# Shaping a nanobody against a Myb/SANT-like domain

A tryptophan, with the broadest ring system of any amino acid, sits on a helix of our target, in a site that also offers small alanines and glycines, aliphatic side chains and a few polar groups. The target is a Myb/SANT-like domain-containing protein from the BOP clade of grasses, and the binder is a nanobody of 112 residues.

Here is the target: MAVDGGHGGGNHPLRWTSPMSGFMLRRFVELIAGGVKTEKGFKEVHLNQVAKNCSEHFGLSIIGTQVYNHLRKWRARWVKISKLWDISGSLWDDNNYVISLEEENYLGHIKDHPKDVEYLNVPLENYVQMLAIFGSGIATEGMQ

And here is the starting nanobody: EVQLVESGGGLVQAGGSLRLSCVASGIKSRHFVFAWYRQPPGNERDWVATIILPLLYYADSVKGRFTVSRDNAKNTLYLQMNSLEPEDTATYYCWDHFRKIWGQGTLVTVSS

Computed backbone of the complex, before any changes:
């Protein structure tokens, strides 16, 4: 048995690249599309299955806890997006998945919230996947 | 109150086509994950298709024969069923994944 150095995924953080994140999220979308019930979140069996898929695809030793932790980071991104939908003057481009602001409003917002540059006036990375995975986390709670 | 109402079921001969509708009432959000399931007589509900715009997912048994689509203006989900076979006989249900609700079902009978 090859012992990877990442026995504790929380103690040895995996570096997730953009292709790795996209692949992981698509695997969860496939689970949801096929009817996996997520009322209480994904079960350990689902996390381990996605970790196995990621490991095989990228030639890495990824475990379920690393997948869980990374999924939580994408949930946080979804929460941020949900809040930005509600800011004054924002418009939603459903064809390109862009939360847009006119330049004056954008510059004003970014002055106060500089980290929001990655979410405004740009196509939202993995938007459809986040919607499928996190949107059922309650239209009222997840979108507030 | 959110409700799903399926329609369009009926008796059809093998090789025929049928289009099911699922009207969602009381829904204001345009962001949906909807699915079609079917329950053959004496069996459990089986997954048929899921729509997460623009993505479409199908069970292997229906790929190439069934198409799911949505009319956003009417909040209506469709299932176009072509090349129907007797094993497609079932009660078809639509499912709203976000709200965890089922429709009442519409019966499709495919005769040989």
């Amino acid at each position: 048995m090859a012992v990877d150095g990442g026995h504790g995924g929380g103690n040895h953080p995996l570096r997730w690249t953009s292709p790795m994140s996209g692949f992981m999220l698509r695997r969860f979308v496939e689970l949801i599309a096929g009817g996996v019930k997520t009322e209480k979140g994904f079960k350990e069996v689902h996390l381990n299955q996605v970790a196995k898929n990621c490991s095989e695809h990228f030639g890495l030793s990824i475990i379920g806890t690393q997948v869980y932790n990374h999924l939580r980071k994408w949930r946080a991104r979804w929460v941020k997006i949900s809040k930005l939908w509600d800011i004054s003057g924002s418009l939603w481009d459903d064809n390109n998945y862009v939360i847009s602001l006119e330049e004056e409003n954008y510059l004003g917002h970014i002055k106060d919230h500089p980290k929001d540059v990655e979410y405004l006036n740009v196509p939202l990375e993995n938007y459809v996947q986040m919607l499928a995975i996190f949107g059922s986390g309650i239209a009222t709670e997840g979108m507030q | 109150e959110v409700q799903l109402v399926e329609s369009g079921g009926g008796l059809v001969q093998a090789g025929g086509s049928l289009r099911l509708s699922c009207v969602a009432s009381g829904i204001k959000s345009r962001h949906f994950v909807f699915a079609w399931y079917r329950q053959p007589p004496g069996n459990e509900r089986d997954w048929v298709a899921t729509i997460i715009l623009p993505l479409l997912y199908y069970a292997d048994s229906v790929k190439g024969r069934f198409t799911v689509s949505r009319d956003n203006a009417k909040n209506t989900l469709y299932l176009q069923m072509n090349s129907l076979e007797p094993e497609d006989t079932a009660t078809y249900y639509c499912w709203d994944h976000f709200r965890k609700i089922w429709g009442q079902g519409t019966l499709v009978t495919v005769s040989s």

We number residues sequentially along each chain, without an antibody numbering scheme. Every structure and effect we discuss comes from computer prediction of the interface, and none is measured. The starting nanobody has no reliable placement on the target. Each mutation is made in the nanobody, on the best design so far, and is judged against that design.

## 1. p.Lys100Asn

We begin in CDR3 with p.Lys100Asn, which is predicted to be harmless. A long, positive side chain becomes a short, neutral amide, but neither version settles on the target. We stay with the starting design.

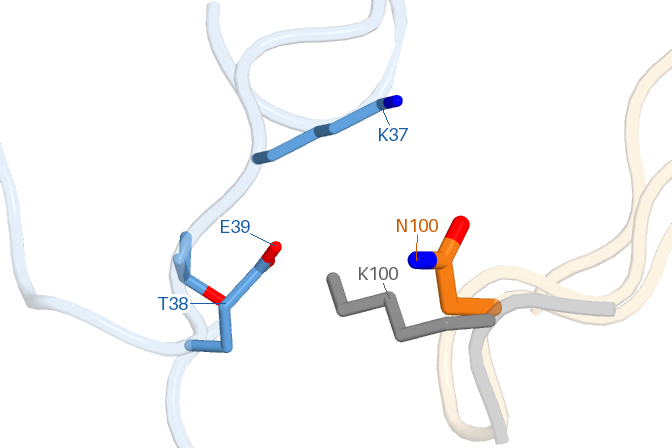
The site of p.Lys100Asn, with the old side chain in gray, the new one in orange and the target's Lys37, Thr38 and Glu39 in blue. The close-ups each come from a single predicted structure, whose polar contacts are dashed; the text goes by what most predictions agree on, which may be fewer bonds.

## 2. p.His31Trp

In CDR1, p.His31Trp ranks lower. Tryptophan offers more surface for packing than histidine, and also needs more room. With the placement uncertain before and after, we cannot tell whether crowding is the cause.

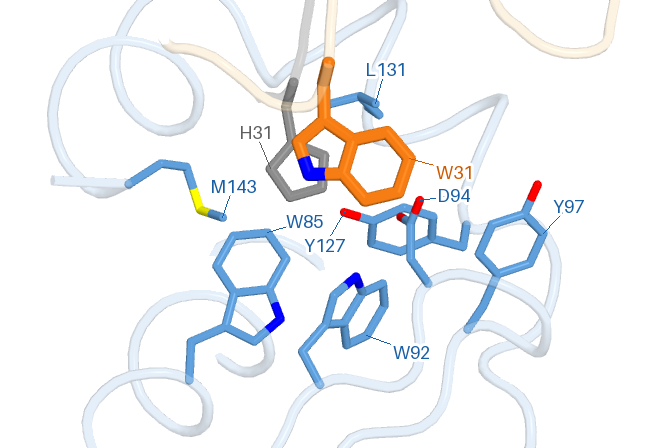
The mutation p.His31Trp, shown with the target's Trp85, Trp92, Tyr127 and Leu131.

## 3. p.Phe98Tyr

With p.Phe98Tyr, in CDR3, the modelled interaction gets weaker. The only addition is a hydroxyl, which makes the ring longer and more polar. Neither design has dependable contacts that could explain the loss.

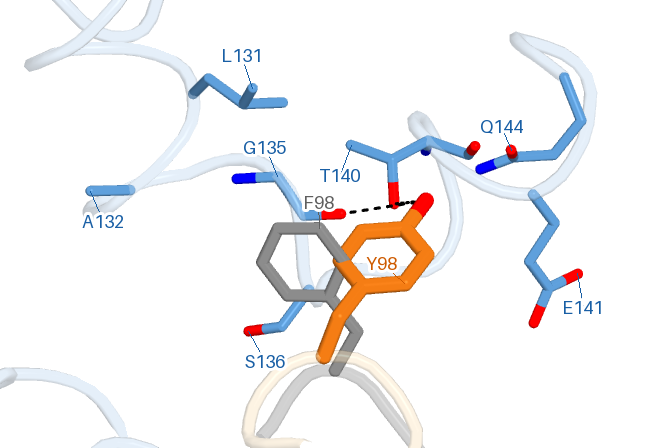
A close view of p.Phe98Tyr with the target's Leu131, Ala132, Gly135 and Ser136.

## 4. p.Val33Tyr

The CDR1 mutant p.Val33Tyr is predicted to bind worse. A compact, branched side chain gives way to a long aromatic one. Bulk may be unwelcome here, though that is a guess while the nanobody's position remains unresolved.

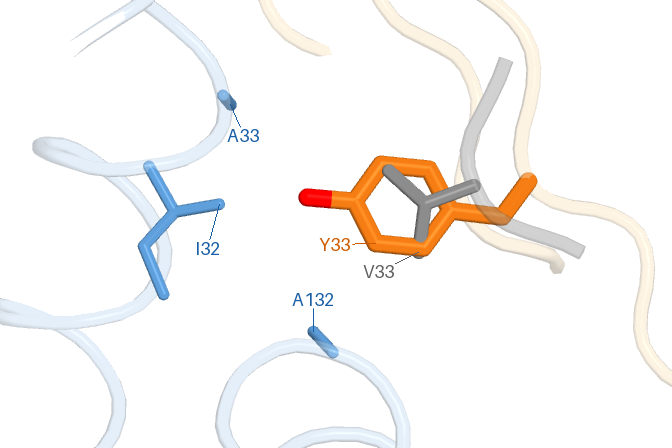
The site of p.Val33Tyr, with Ile32, Ala33 and Ala132 of the target.

## 5. p.Trp95Asp

At the base of CDR3, p.Trp95Asp leaves the ranking about level. Trading a large aromatic group for a small acid is drastic chemistry, yet the nanobody lacks a settled position either way. Trp95 stays.

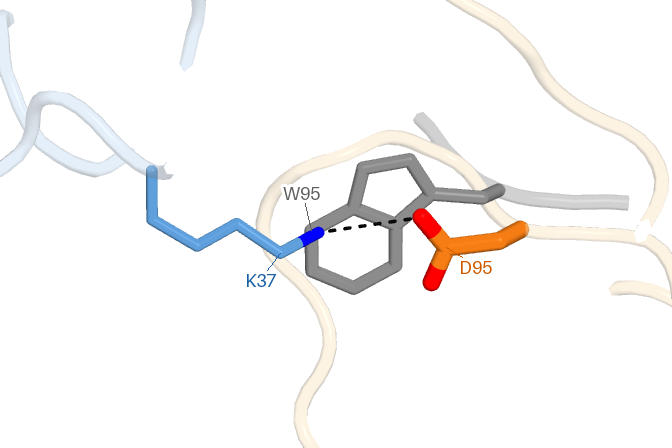
The mutation p.Trp95Asp, drawn with the target's Lys37.

## 6. p.Leu55Tyr

Moving to CDR2, we find that p.Leu55Tyr is predicted to be harmful. A flexible aliphatic side chain becomes a flat ring with a polar tip. No trustworthy interface emerges, so the cause stays open.

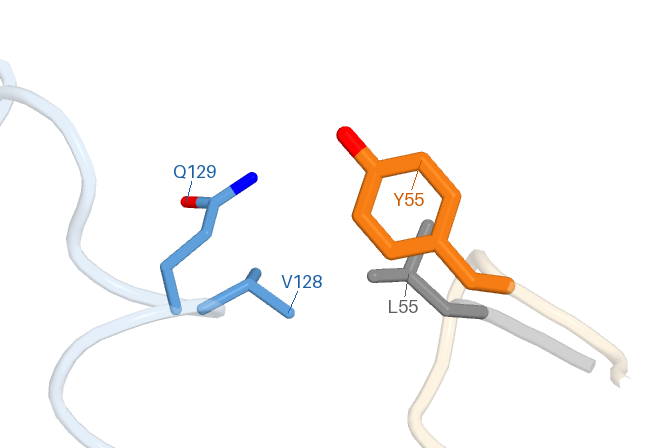
A close view of p.Leu55Tyr with the target's Val128 and Gln129.

## 7. p.Leu53Gln

For p.Leu53Gln, also in CDR2, the modelled interaction is essentially unchanged. An amide replaces a hydrophobic tip. A tie between two poorly placed designs says little about what this position needs, and we keep leucine.

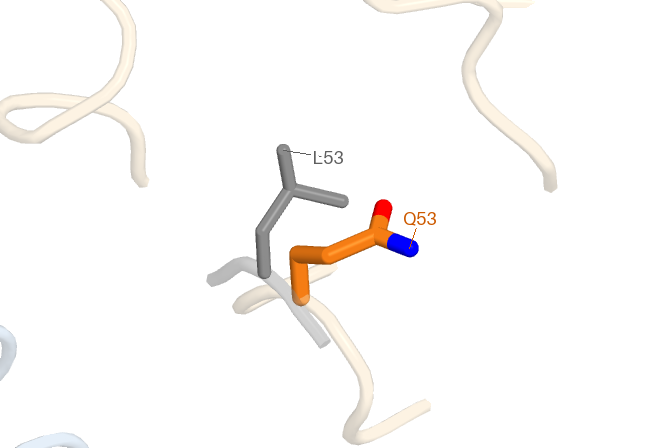
The site of p.Leu53Gln, with no target residue near enough to draw.

## 8. p.Lys100Arg

Back in CDR3, p.Lys100Arg ranks about the same. Arginine keeps the positive charge and spreads it over a flat group rich in hydrogen-bond donors. Like asparagine, it leaves the placement uncertain.

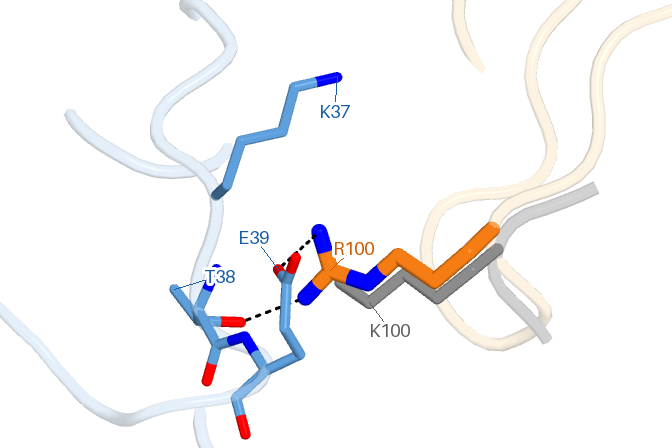
The mutation p.Lys100Arg, shown with the target's Lys37, Thr38 and Glu39.

## 9. p.Thr50Tyr

The modelled interaction weakens with p.Thr50Tyr, in CDR2. Both residues carry a hydroxyl, but tyrosine holds it much farther from the backbone. That reach could be a poor fit, although we have no reliable contacts to check.

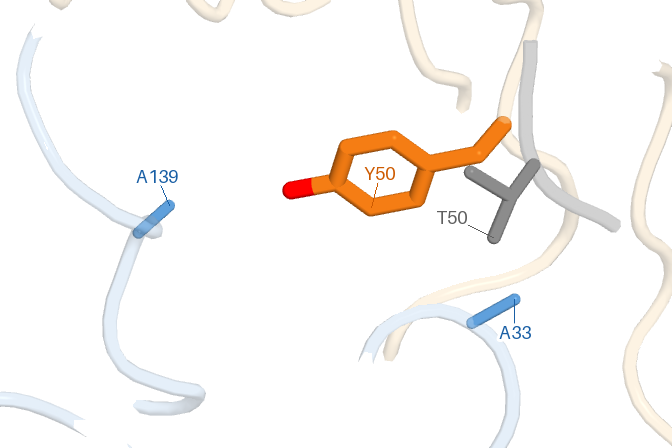
A close view of p.Thr50Tyr with the target's Ala33 and Ala139.

## 10. p.Trp95Val

The CDR3 mutant p.Trp95Val ranks lower, again without a credible placement. Valine is hydrophobic but far smaller than tryptophan. Lost bulk alone cannot be the explanation, because the small aspartate was tolerated.

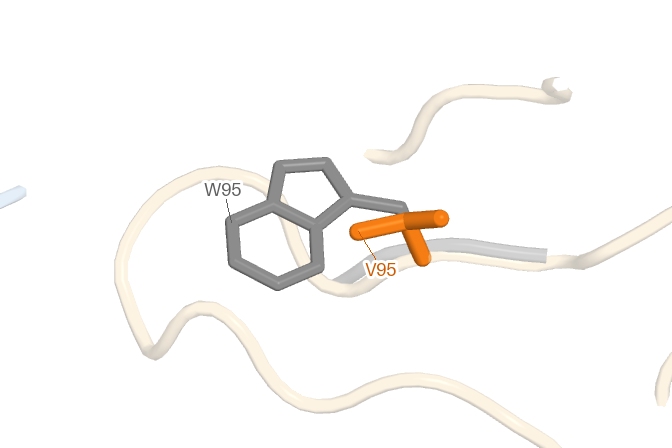
The site of p.Trp95Val, with the old binder laid onto the new pose and no target residue close enough to show.

## 11. p.Phe98Thr

Next, p.Phe98Thr is predicted to be neutral. This CDR3 position loses its ring for a small, branched, polar side chain, without the penalty that tyrosine brought. The complex remains ill defined, and we keep phenylalanine.

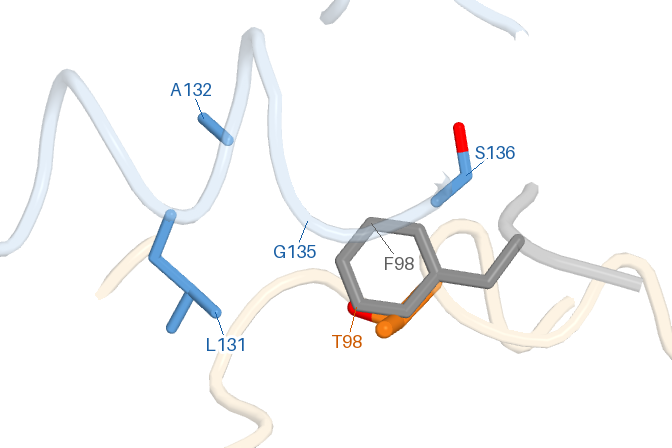
The mutation p.Phe98Thr, drawn with the target's Leu131, Ala132, Gly135 and Ser136.

## 12. p.Trp95Gln

With p.Trp95Gln, the nanobody is predicted to bind worse. At this CDR3 position, glutamine and valine both lose ground while aspartate ties, so polarity gives no simple rule. None of them yields a clear interface, and the starting design remains our reference.

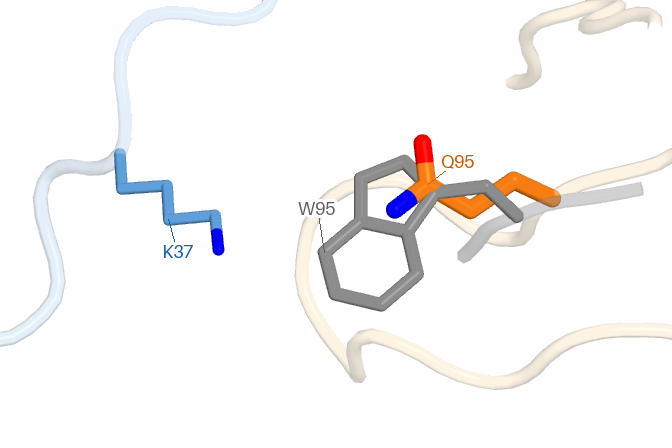
A close view of p.Trp95Gln with the target's Lys37.

## 13. p.Lys100His

In CDR3, p.Lys100His ranks higher and becomes the best design so far. With lysine the nanobody had no dependable position; now it has one, and His100 packs against the target's Glu39.

Histidine offers a compact, flat ring that can both pack and hydrogen-bond. Since neither asparagine nor arginine helped, we might infer that ring shape matters more here than simply keeping or removing a positive charge.

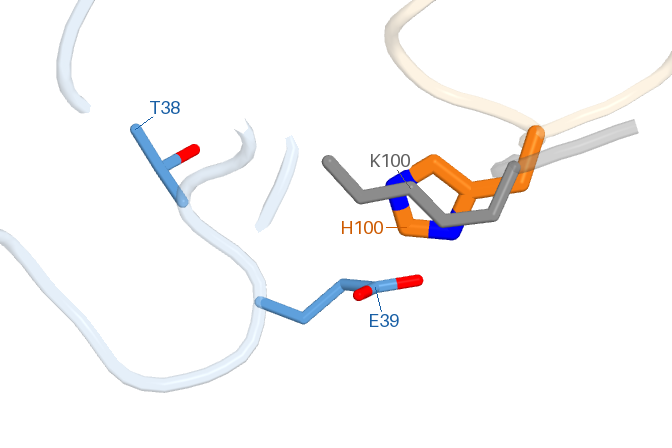
The site of p.Lys100His, with Thr38 and Glu39 of the target.

## 14. p.Pro54Asn

On that His100 background, p.Pro54Asn is predicted to be helpful, and we carry it forward. Pro54, in CDR2, rested against the target's Val128, whereas Asn54 makes no lasting contact with the target.

The new contacts appear next door, where the nanobody's Leu53 now packs against the target's Val128 and Leu131. Proline restricts the backbone, so replacing it plausibly lets the loop present leucine to this hydrophobic stretch of helix. A mutation can evidently matter through its neighbor.

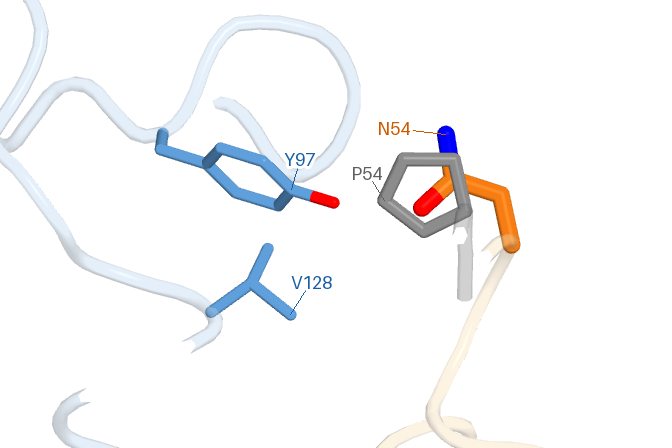
The mutation p.Pro54Asn, shown with the target's Tyr97 and Val128.

## 15. p.Arg30Phe

In CDR1, p.Arg30Phe makes the modelled interaction far weaker. Arg30 only grazed the target's Asp94, yet with phenylalanine the whole nanobody loses its reliable placement.

A long, positive side chain suits the neighborhood of an acidic loop residue, and a rigid, uncharged ring may not. Still, so faint a contact does not fully explain so large a drop. We keep arginine.

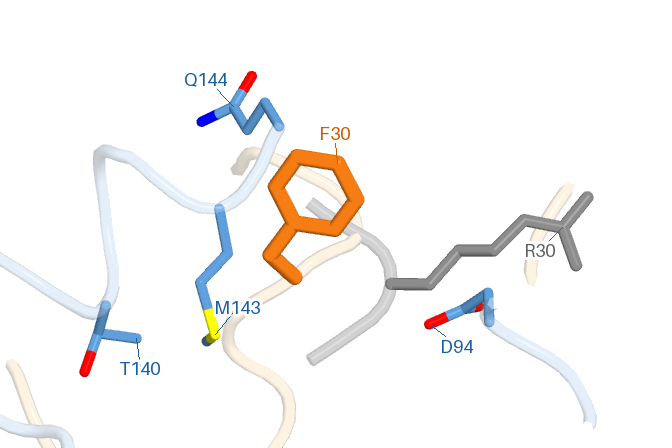
The site of p.Arg30Phe, with the mutant laid onto the earlier design's pose and the target's Asp94, Thr140, Met143 and Gln144 drawn.

## 16. p.Tyr57Phe

The CDR2 mutant p.Tyr57Phe ranks lower. Both rings lie against the target's Val29 and Ala33, so the contacts do not account for the difference. The hydroxyl may contribute through solvation or loop shape, but that is speculation. Tyr57 stays.

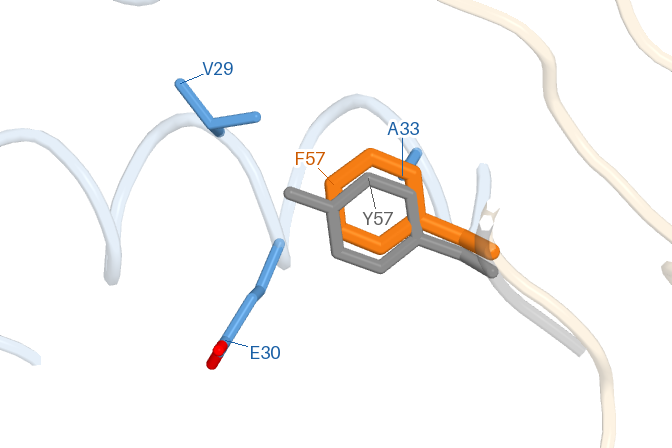
A close view of p.Tyr57Phe with the target's Val29, Glu30 and Ala33.

## 17. p.Phe98Ile

With p.Phe98Ile, the nanobody is predicted to bind better, and we adopt the change. Phe98, in CDR3, packed against the target's Leu131, Gly135 and Ser136. Isoleucine keeps Leu131 and Gly135 but lets go of Ser136, and the nanobody shifts on the target.

In CDR1, Ser29 gains a hydrogen bond to the target's Asp94, while Arg30 gains packing against the target's Trp85 and a backbone hydrogen bond to its Tyr127. In exchange, the nanobody's His31 loses its hydrogen bond to Tyr127 and its packing against Leu131, and its Trp95 leaves the target's Lys37.

A compact hydrophobic side chain may let the nanobody seat differently against this helix. That would fit the larger tyrosine losing ground and the polar threonine only tying, although both were tried on the starting design.

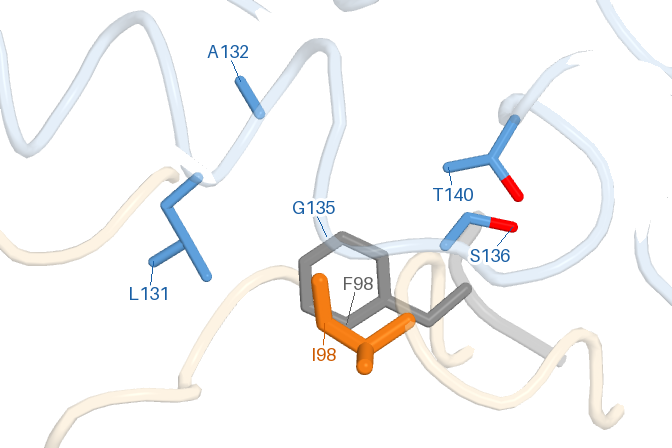
The mutation p.Phe98Ile, drawn with the target's Leu131, Ala132, Gly135 and Ser136.

## What this target wants from a binder

The best design overall is p.Pro54Asn/p.Phe98Ile/p.Lys100His. It ranks far higher than the start, though its predicted interface is only moderately confident.

Its sequence is: EVQLVESGGGLVQAGGSLRLSCVASGIKSRHFVFAWYRQPPGNERDWVATIILNLLYYADSVKGRFTVSRDNAKNTLYLQMNSLEPEDTATYYCWDHIRHIWGQGTLVTVSS

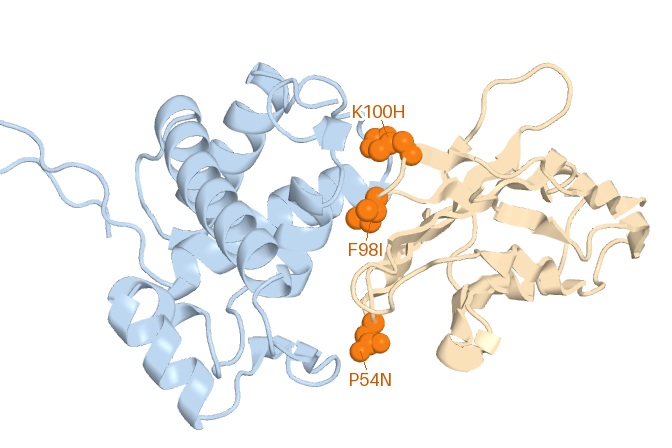
The whole final complex, with the target in pale blue, the nanobody in pale orange and the side chains that differ from the start as orange spheres.

The predictions favor aliphatic side chains along the target's helical surface from Tyr127 to Gly135. The nanobody's Val33, Leu53 and Ile98 converge on Leu131, with Leu53 also reaching the target's Tyr97 and Tyr127, and Ile98 covering Gly135. Its Ile52 and Leu55 meet the target's Val128, and Ile52 also touches Ala132. Asparagine is preferred to proline at nanobody position 54, apparently to help Leu53 pack.

Around the target's Ala33, the model pairs packing with hydrogen bonds to the backbone. The nanobody's Thr50 and framework Trp47 each do both, while its Tyr57 covers the target's Val29 and Ala33. Its His97 packs against the target's Ile32 and hydrogen-bonds to the backbone of Ala132.

Polar groups complete the predicted interface. The nanobody's Ser29 bonds to the target's Asp94, and its long Arg30 lies against the target's Trp85 and Trp92. Its His100, first seen against Glu39, ends up hydrogen-bonded to the target's Ser136 and packed against Ser136 and Ile138.

As for what to avoid, the predictions speak most strongly against phenylalanine at nanobody position 30, and also disfavor removing the hydroxyl of Tyr57. More tentatively, since those mutants had no settled placement, they disfavor tryptophan at 31, tyrosine at 33, 50, 55 or 98, and valine or glutamine at 95. Overall, they favor compact hydrophobic packing around the target's Leu131, flanked by well-placed hydrogen bonds.